Reading a nanobody's grip on a DUF2690 protein, one replacement at a time

The surface this binder covers is part strand and part loop. It is rich in aromatic rings, with a few greasy side chains, two glutamines side by side and two positively charged arginines. It belongs to a DUF2690 domain-containing protein from Micromonospora, and the binder is a nanobody. The structures and the outcomes below are all computed; any change in binding is a prediction, not a measurement.

Target sequence: MAAQQGCQTGAYVVVGFTLKDQNVTKQTHGDLWYSPACRAMWGDFNVPELMYPITGQLWTQPEYGGVNRLAASTTLVDTGNWTTPMVDWQQSVKFCGSHKGGIDPDMDLPSQGYNACTAWR

Starting binder sequence: QVQLQESGGGLVQAGGSLRLSCAASERLSDNYAMGWFRQAPGREREFLAQIRLRNGGTYYAESVKDRTTISRDNAKNTVYLEMNNLNADDTGIYFCAALRGPQVLDEGDADYWGQGTQVTVSS

Residues are numbered sequentially along each chain, not by an antibody scheme. On the target, Y12, V14, Y34, R39, M41 and S92 lie in strands, while Y64, W89, Q90, Q91, W120 and R121 lie in loops. The binder reaches them with its three CDR loops. The starting binder is the first working design; a mutant predicted to bind better takes its place, and otherwise the working design stays.

What's the likely effect of R52H together with E107R? Likely a large loss in binding, so the working design stays. In CDR2, binder R52 packs against target W89; in CDR3, binder E107 forms a salt bridge with target R121. The mutant's model gives no dependable placement for either new side chain. E107R would set a positive charge where a negative one met R121, which may be part of the trouble, though the two replacements can't be separated.

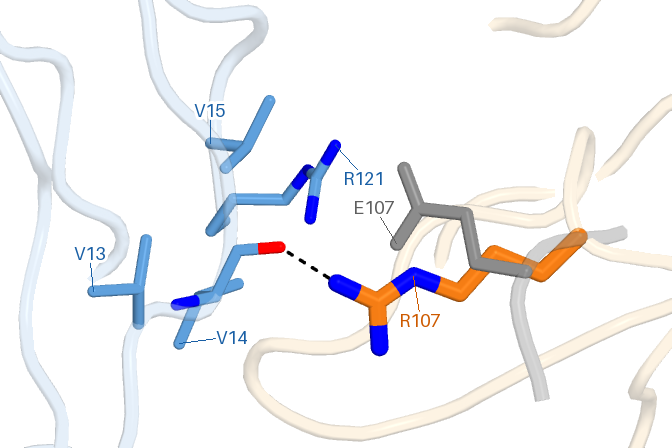
Close-up of E107R, with the old side chain in gray, the new one in orange and target residues V13, V14, V15 and R121 in blue. The close-ups each come from a single predicted structure, whose polar contacts are dashed; only those that persist from model to model count as bonds in the text.

Answer with up, down or flat: how does the mutant with D30N and R54Y affect binding? Down, by a large predicted margin, and neither replacement is kept. Binder D30, in CDR1, has no steady contact to lose. Binder R54, in CDR2, packs on target W89 and Q90 and hydrogen-bonds to their backbone, despite sitting near the like-charged R39. Tyrosine can't carry arginine's charge, and its position in the model is unreliable. Losing R54's contacts is a plausible reason, but D30N may contribute.

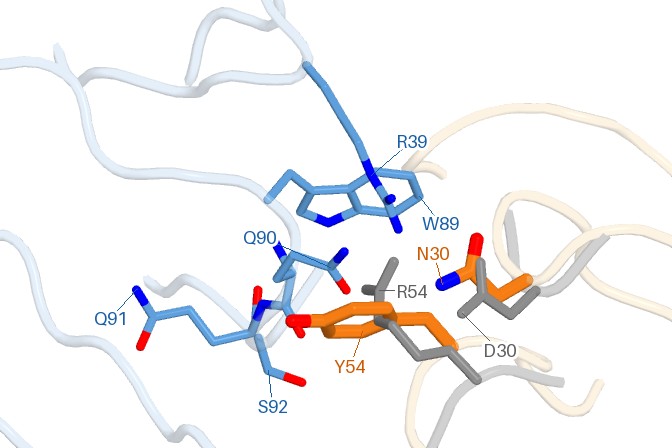
Close-up of R54Y and D30N, laid onto the earlier design's pose, with target residues R39, W89, Q90, Q91 and S92.

Say whether D30S with Q103G hurts or helps the binder's binding to the target. It hurts, according to the prediction, and the working design is unchanged. Binder D30 again starts without a steady contact, while binder Q103, in CDR3, packs on target Y12. Glycine has no side chain to offer that ring, which may explain the loss. The new residues aren't placed with confidence, and the pair is tested only together.

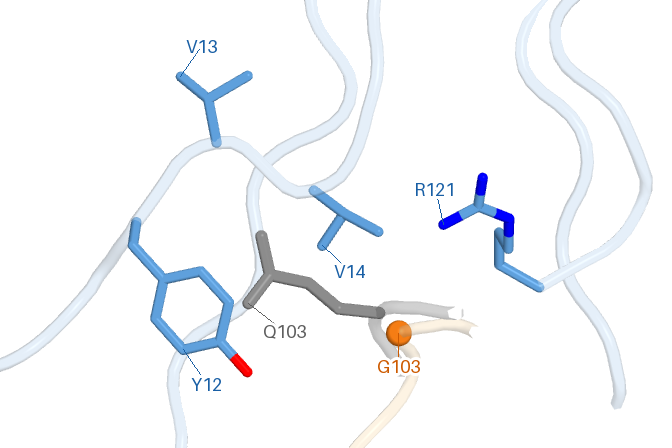
Close-up of Q103G, with target residues Y12, V13, V14 and R121.

What's the likely effect of N31E plus G57K? Likely a gain in binding, so both replacements are carried forward. In CDR1, binder N31 hydrogen-bonds to target R39 and packs on W89; E31 instead packs on R39 and forms a salt bridge with it. In CDR2, G57 only grazes Y64, and K57 only grazes S92. Elsewhere, binder R54 gains a salt bridge with target E63 and Q103 packs on V14, while N55 loses its hydrogen bond to S92. An acid facing R39 is a likely contributor, but the pair shares the credit.

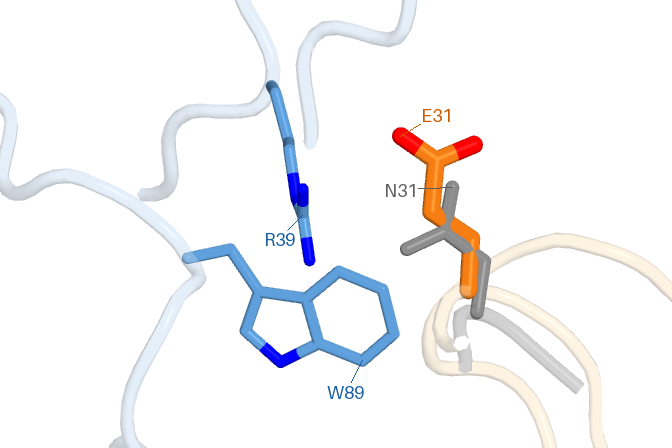
Close-up of N31E, with target residues R39 and W89.

Up, down or flat: how does the mutant with K57G and R100K affect binding? Flat, as predicted, and the working design keeps K57 and R100. At this stage both binder side chains make only marginal contact, K57 with target S92 and R100 with Y12. G57 grazes Y64, and K100 touches nothing steadily. N55 regains its packing on Y64 and its hydrogen bond to S92, while R54 loses its salt bridge with E63. These gains and losses may roughly cancel.

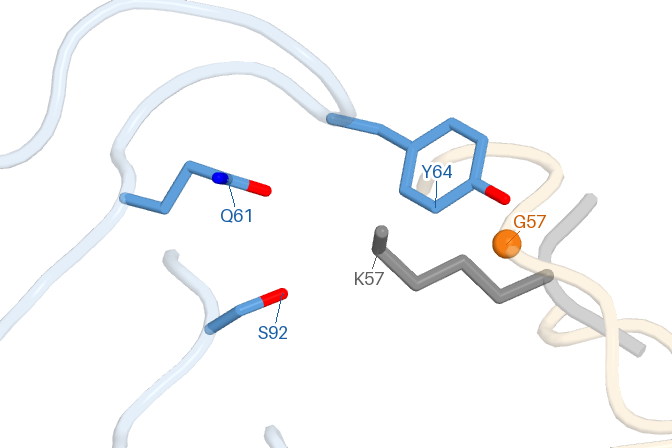
Close-up of K57G, with target residues Q61, Y64 and S92.

Does Y59D hurt or help the binder's binding to the target? It helps, in the computed ranking, and D59 joins the working design. This CDR2 position has no steady target contact before or after the replacement. Around it, binder K57 now packs on target W120, while R54 gives up its salt bridge with E63. Those shifts offer only a thin explanation, but the replacement is tested alone, so the predicted gain belongs to it.

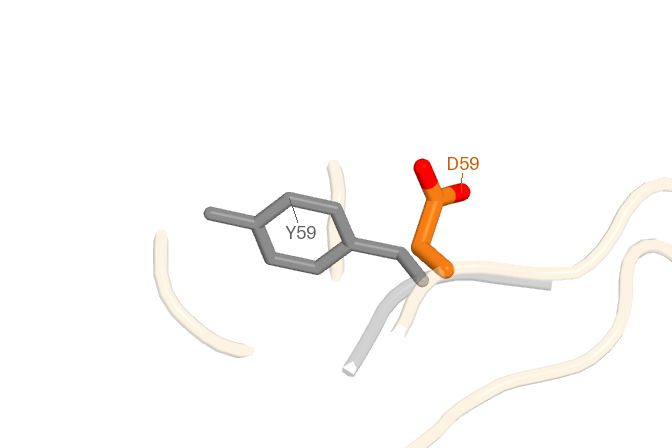
Close-up of Y59D, where no target residue is close enough to be drawn.

What's the likely effect of N55I with D109T? Likely a large loss in binding, and neither is adopted. In CDR2, binder N55 packs on target Y64, and so does I55. In CDR3, residue 109 has no steady contact either way. The changes appear elsewhere: R54 no longer packs on W89, and E107 loses its salt bridge with R121. Those losses may account for the drop, but the model doesn't show which replacement causes them.

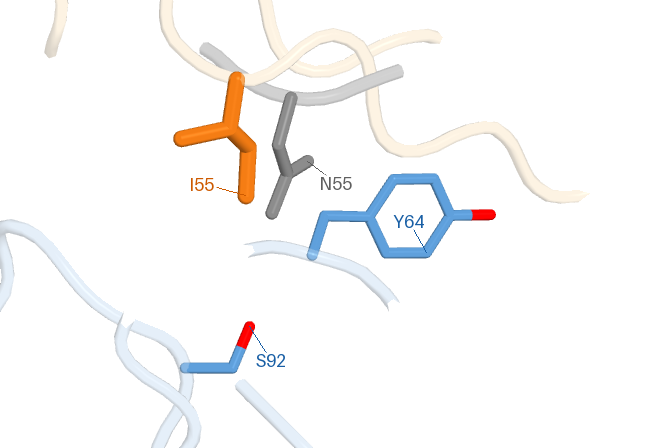
Close-up of N55I, with target residues Y64 and S92.

Up, down or flat: how does the mutant with D30P, N55L, G56H and K57Y affect binding? Down, by a large predicted margin, so the working design stands. There, binder D30 has a salt bridge with target R39, N55 packs on Y64, G56 grazes Y64, and K57 packs on Y64 and W120. None of the four new residues settles into a trustworthy position. D30P removes the negative charge facing R39, one possible cause among four.

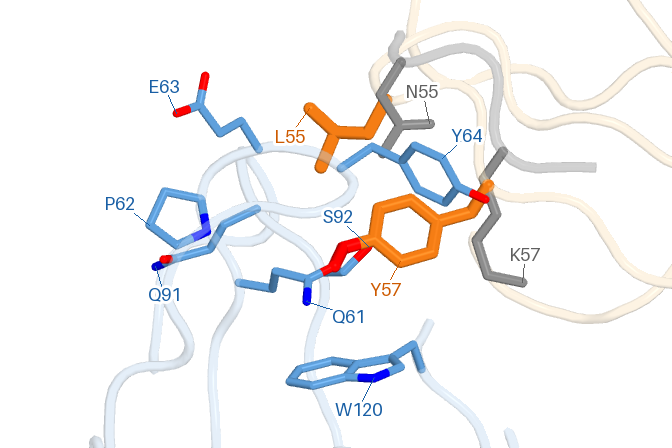
Close-up of K57Y and N55L, with target residues Q61, P62, E63, Y64, Q91, S92 and W120.

Say whether R54H, N55I, L99G and D106E together hurt or help the binder's binding to the target. They help, by prediction, and all four enter the working design. In CDR2, binder R54 packs on target W89 and Q90, hydrogen-bonds to W89's backbone and sits near like-charged R39; H54 keeps only the packing on Q90. I55 shifts from Y64 to pack on Q90 and Q91. The CDR3 residues 99 and 106 have no steady contact before or after. D30 gains hydrogen bonds to Q90 and R52 one to W89's backbone, while E31's packing on R39 and E107's salt bridge with R121 disappear. Easing the repulsion near R39 may help, but no single replacement can claim the gain.

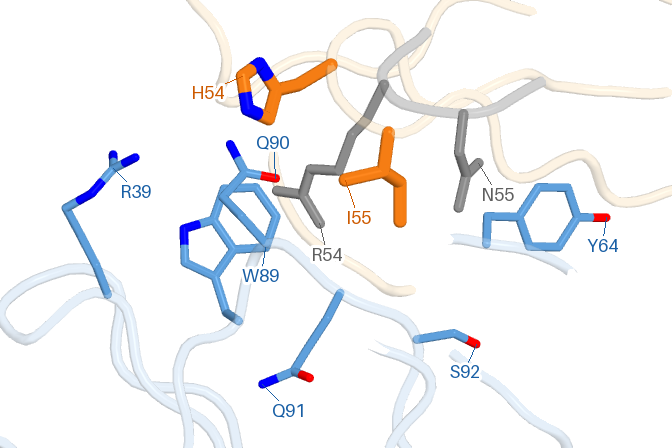
Close-up of R54H and N55I, with target residues R39, Y64, W89, Q90, Q91 and S92.

What's the likely effect of V104F? Likely a large loss in binding, so V104 remains. This CDR3 side chain grazes target R121, and the larger F104 packs on it properly. E31 also gains a salt bridge with R39. Yet binder D59 loses its salt bridge with R121, P102 stops packing on W89, and K57 moves away from like-charged R121. The bulkier ring may cost more in neighboring contacts than it earns itself.

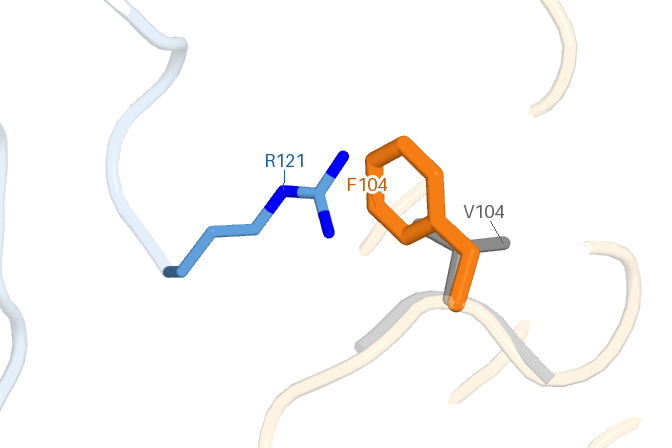
Close-up of V104F, with target residue R121.

Up, down or flat: how does the mutant with I55K and K57G affect binding? Down, with a large predicted loss, and both are left out. Binder I55 packs on target Q90 and Q91. K55 instead packs on W89 and R121 and hydrogen-bonds to the backbone of W89, Q91 and R121. K57 has by now become a busy residue, packing on Y64, S92, W120 and R121 and hydrogen-bonding to W120's backbone, though near like-charged R121; G57 only grazes Y64. R52 also loses its packing on W89. Giving up K57's broad contact may outweigh what K55 adds, but the two are not tested apart.

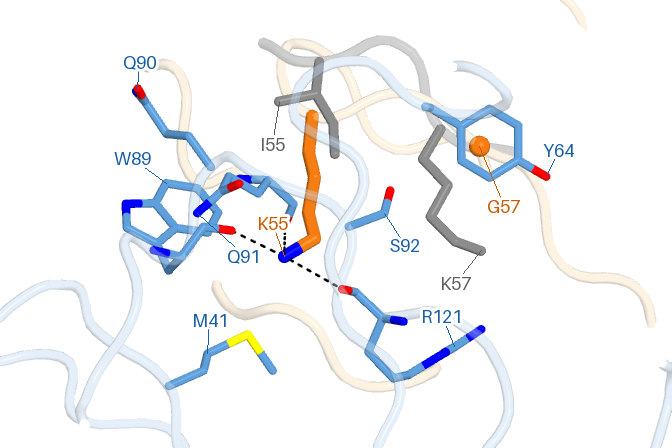
Close-up of I55K and K57G, with target residues M41, Y64, W89, Q90, Q91, S92 and R121.

Does E31N with R52L hurt or help the binder's binding to the target? It hurts, with a large predicted loss, and the working design is kept. In CDR1, binder E31 packs on target W89. In CDR2, R52 packs on W89 too and hydrogen-bonds to the backbone of W89 and R121. Leucine can't form those side-chain hydrogen bonds, a likely part of the loss. Neither new residue has a reliable modelled position, and E31N may also matter.

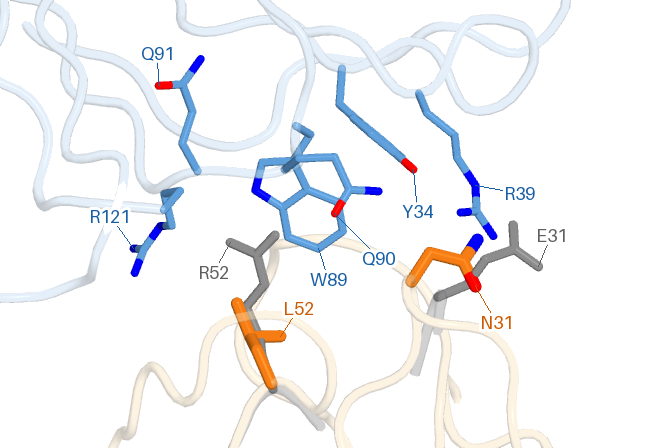
Close-up of R52L and E31N, with target residues Y34, R39, W89, Q90, Q91 and R121.

What's the likely effect of D30S? Likely no real change, and the working design retains D30. This CDR1 residue has a salt bridge with target R39 and hydrogen bonds to Q90 from both its backbone and its side chain. S30 keeps the hydrogen bonds but not the charge. Binder E31 picks up a salt bridge with R39, which may compensate, while T58 loses its hydrogen bond to Y64.

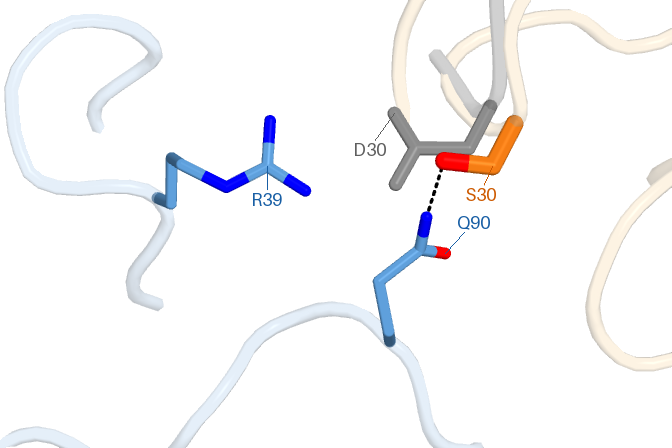
Close-up of D30S, with target residues R39 and Q90.

Up, down or flat: how does the mutant with R52Q, H54S, G56R and D59H affect binding? Down, by a large predicted margin, and all four are dropped. Binder R52 packs on target W89 and hydrogen-bonds to the backbone of W89 and R121; H54 packs on Q90; G56 grazes Y64; D59 forms a salt bridge with R121. No new side chain is placed convincingly. D59H gives up the acid that meets R121, a plausible contributor in a crowded set.

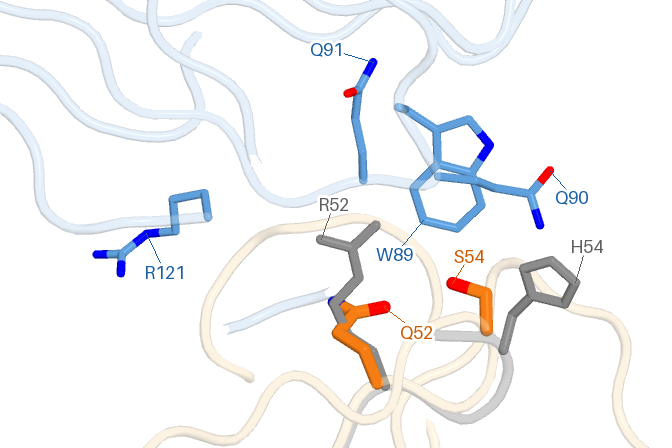
Close-up of R52Q and H54S, with target residues W89, Q90, Q91 and R121.

Say whether G56A with V104P hurts or helps the binder's binding to the target. It hurts, with a large predicted loss, so G56 and V104 stay. Binder A56 grazes target Y64 just as G56 does, and P104 packs on R121 where V104 only brushes it. The one listed loss is D30's backbone hydrogen bond to Q90. These contacts do not explain so large a drop.

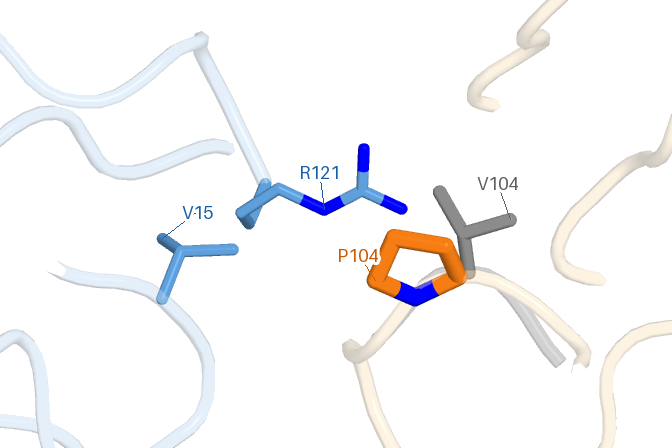
Close-up of V104P, with target residues V15 and R121.

What's the likely effect of D30E, H54Y, K57M and P102H together? Likely a large loss in binding, and none is carried forward. Binder D30 bonds to target R39 and Q90, H54 packs on Q90, and K57 covers Y64, S92, W120 and R121. In CDR3, P102 packs on V14, Y34, M41 and W89, with a backbone hydrogen bond to R121. The model places none of the replacements securely. Histidine is more polar than proline, so it may suit that largely greasy and aromatic pocket less well, but four replacements blur the cause.

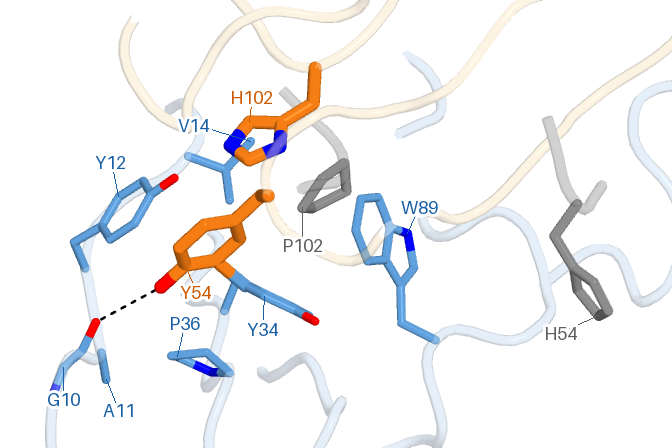
Close-up of P102H and H54Y, with target residues G10, A11, Y12, V14, Y34, P36 and W89.

Up, down or flat: how does the I55H mutant affect binding? Down, by a large predicted margin, so I55 is kept. Binder I55 packs on target Q90 and Q91, while H55 packs on Y64. E31 gains a hydrogen bond to Y34 and a salt bridge with R39, and H54 packs on W89. Against that, D30 loses its backbone hydrogen bond to Q90, R52 its packing on W89, and K57 its hydrogen bond to W120's backbone. The more polar histidine may fit less well here, and the lost contacts may outweigh the new ones.

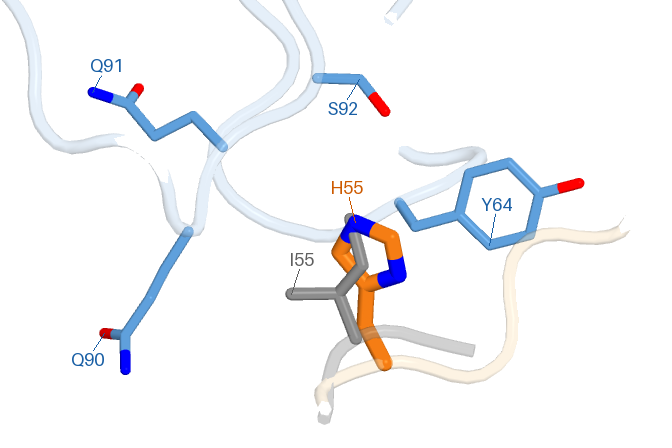
Close-up of I55H, with target residues Y64, Q90, Q91 and S92.

Does K57A with P102G hurt or help the binder's binding to the target? It hurts, with a large predicted loss, and the working design is unchanged. Binder K57 spans target Y64, S92, W120 and R121, and P102 fills the space by V14, Y34, M41 and W89. Alanine and glycine are much smaller and leave little to pack with, a likely reason for the loss. Neither is confidently placed, and the two are not separated.

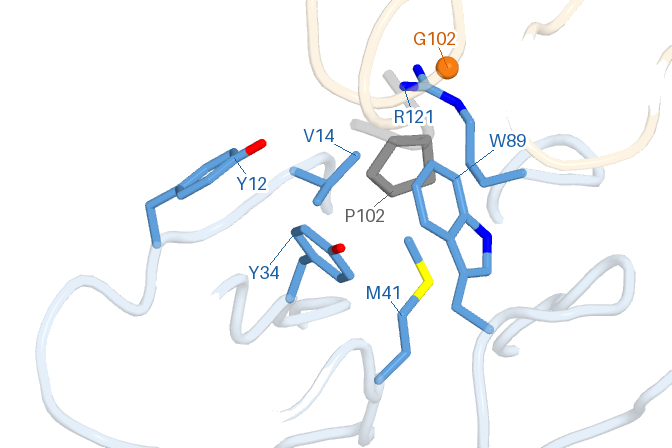
Close-up of P102G, with target residues Y12, V14, Y34, M41, W89 and R121.

The best design overall is therefore the one carrying N31E, G57K, Y59D, R54H, N55I, L99G and D106E, predicted to bind far better than the starting binder.

Final binder sequence: QVQLQESGGGLVQAGGSLRLSCAASERLSDEYAMGWFRQAPGREREFLAQIRLHIGKTDYAESVKDRTTISRDNAKNTVYLEMNNLNADDTGIYFCAAGRGPQVLEEGDADYWGQGTQVTVSS

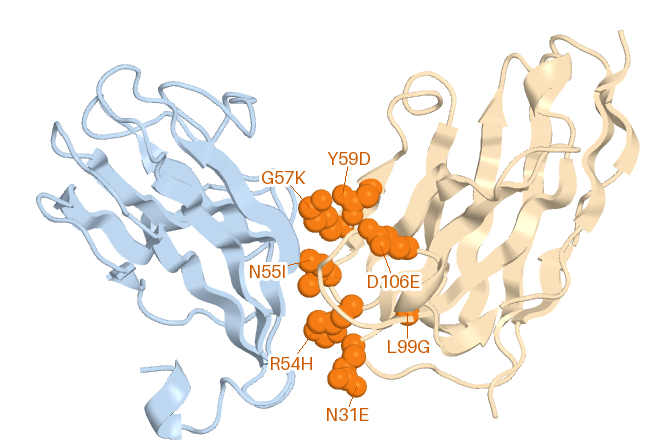
The whole final complex, with the target in pale blue, the binder in pale orange and the side chains that differ from the start as orange spheres.

What does this target want from a binder? The predictions favor acids near its arginines. D59 is the clearest case: it helps when introduced alone, and in the final model it pairs with R121. Near R39, an acid at 31 looks useful, though it is only ever tested with partners; D30 can become serine with little change while E31 is present. E107's salt bridge with R121 seems dispensable, since the final design does without it.

Around W89, Q90 and Q91, the predictions favor keeping R52, whose side chain both packs and hydrogen-bonds; every mutant that replaces it falls, though always with other replacements. Position 55 depends on its surroundings: isoleucine appears in both a losing and a winning combination, but in the final design it clearly outranks histidine. Position 54 accepts histidine in a winning set, while tyrosine and serine appear only in losing ones.

K57 suits a long side chain that can lie across Y64, S92, W120 and R121. Its removal costs little early on, when it touches little, and later losses there always involve other replacements. In CDR3, keep P102 against the greasy and aromatic pocket and Q103 against Y12, with the same caution about combined replacements. Leave V104 alone: phenylalanine there is predicted to do great harm by itself, even though it touches R121 more. Above all, avoid judging a replacement by its own new contact; what its neighbors lose can matter more.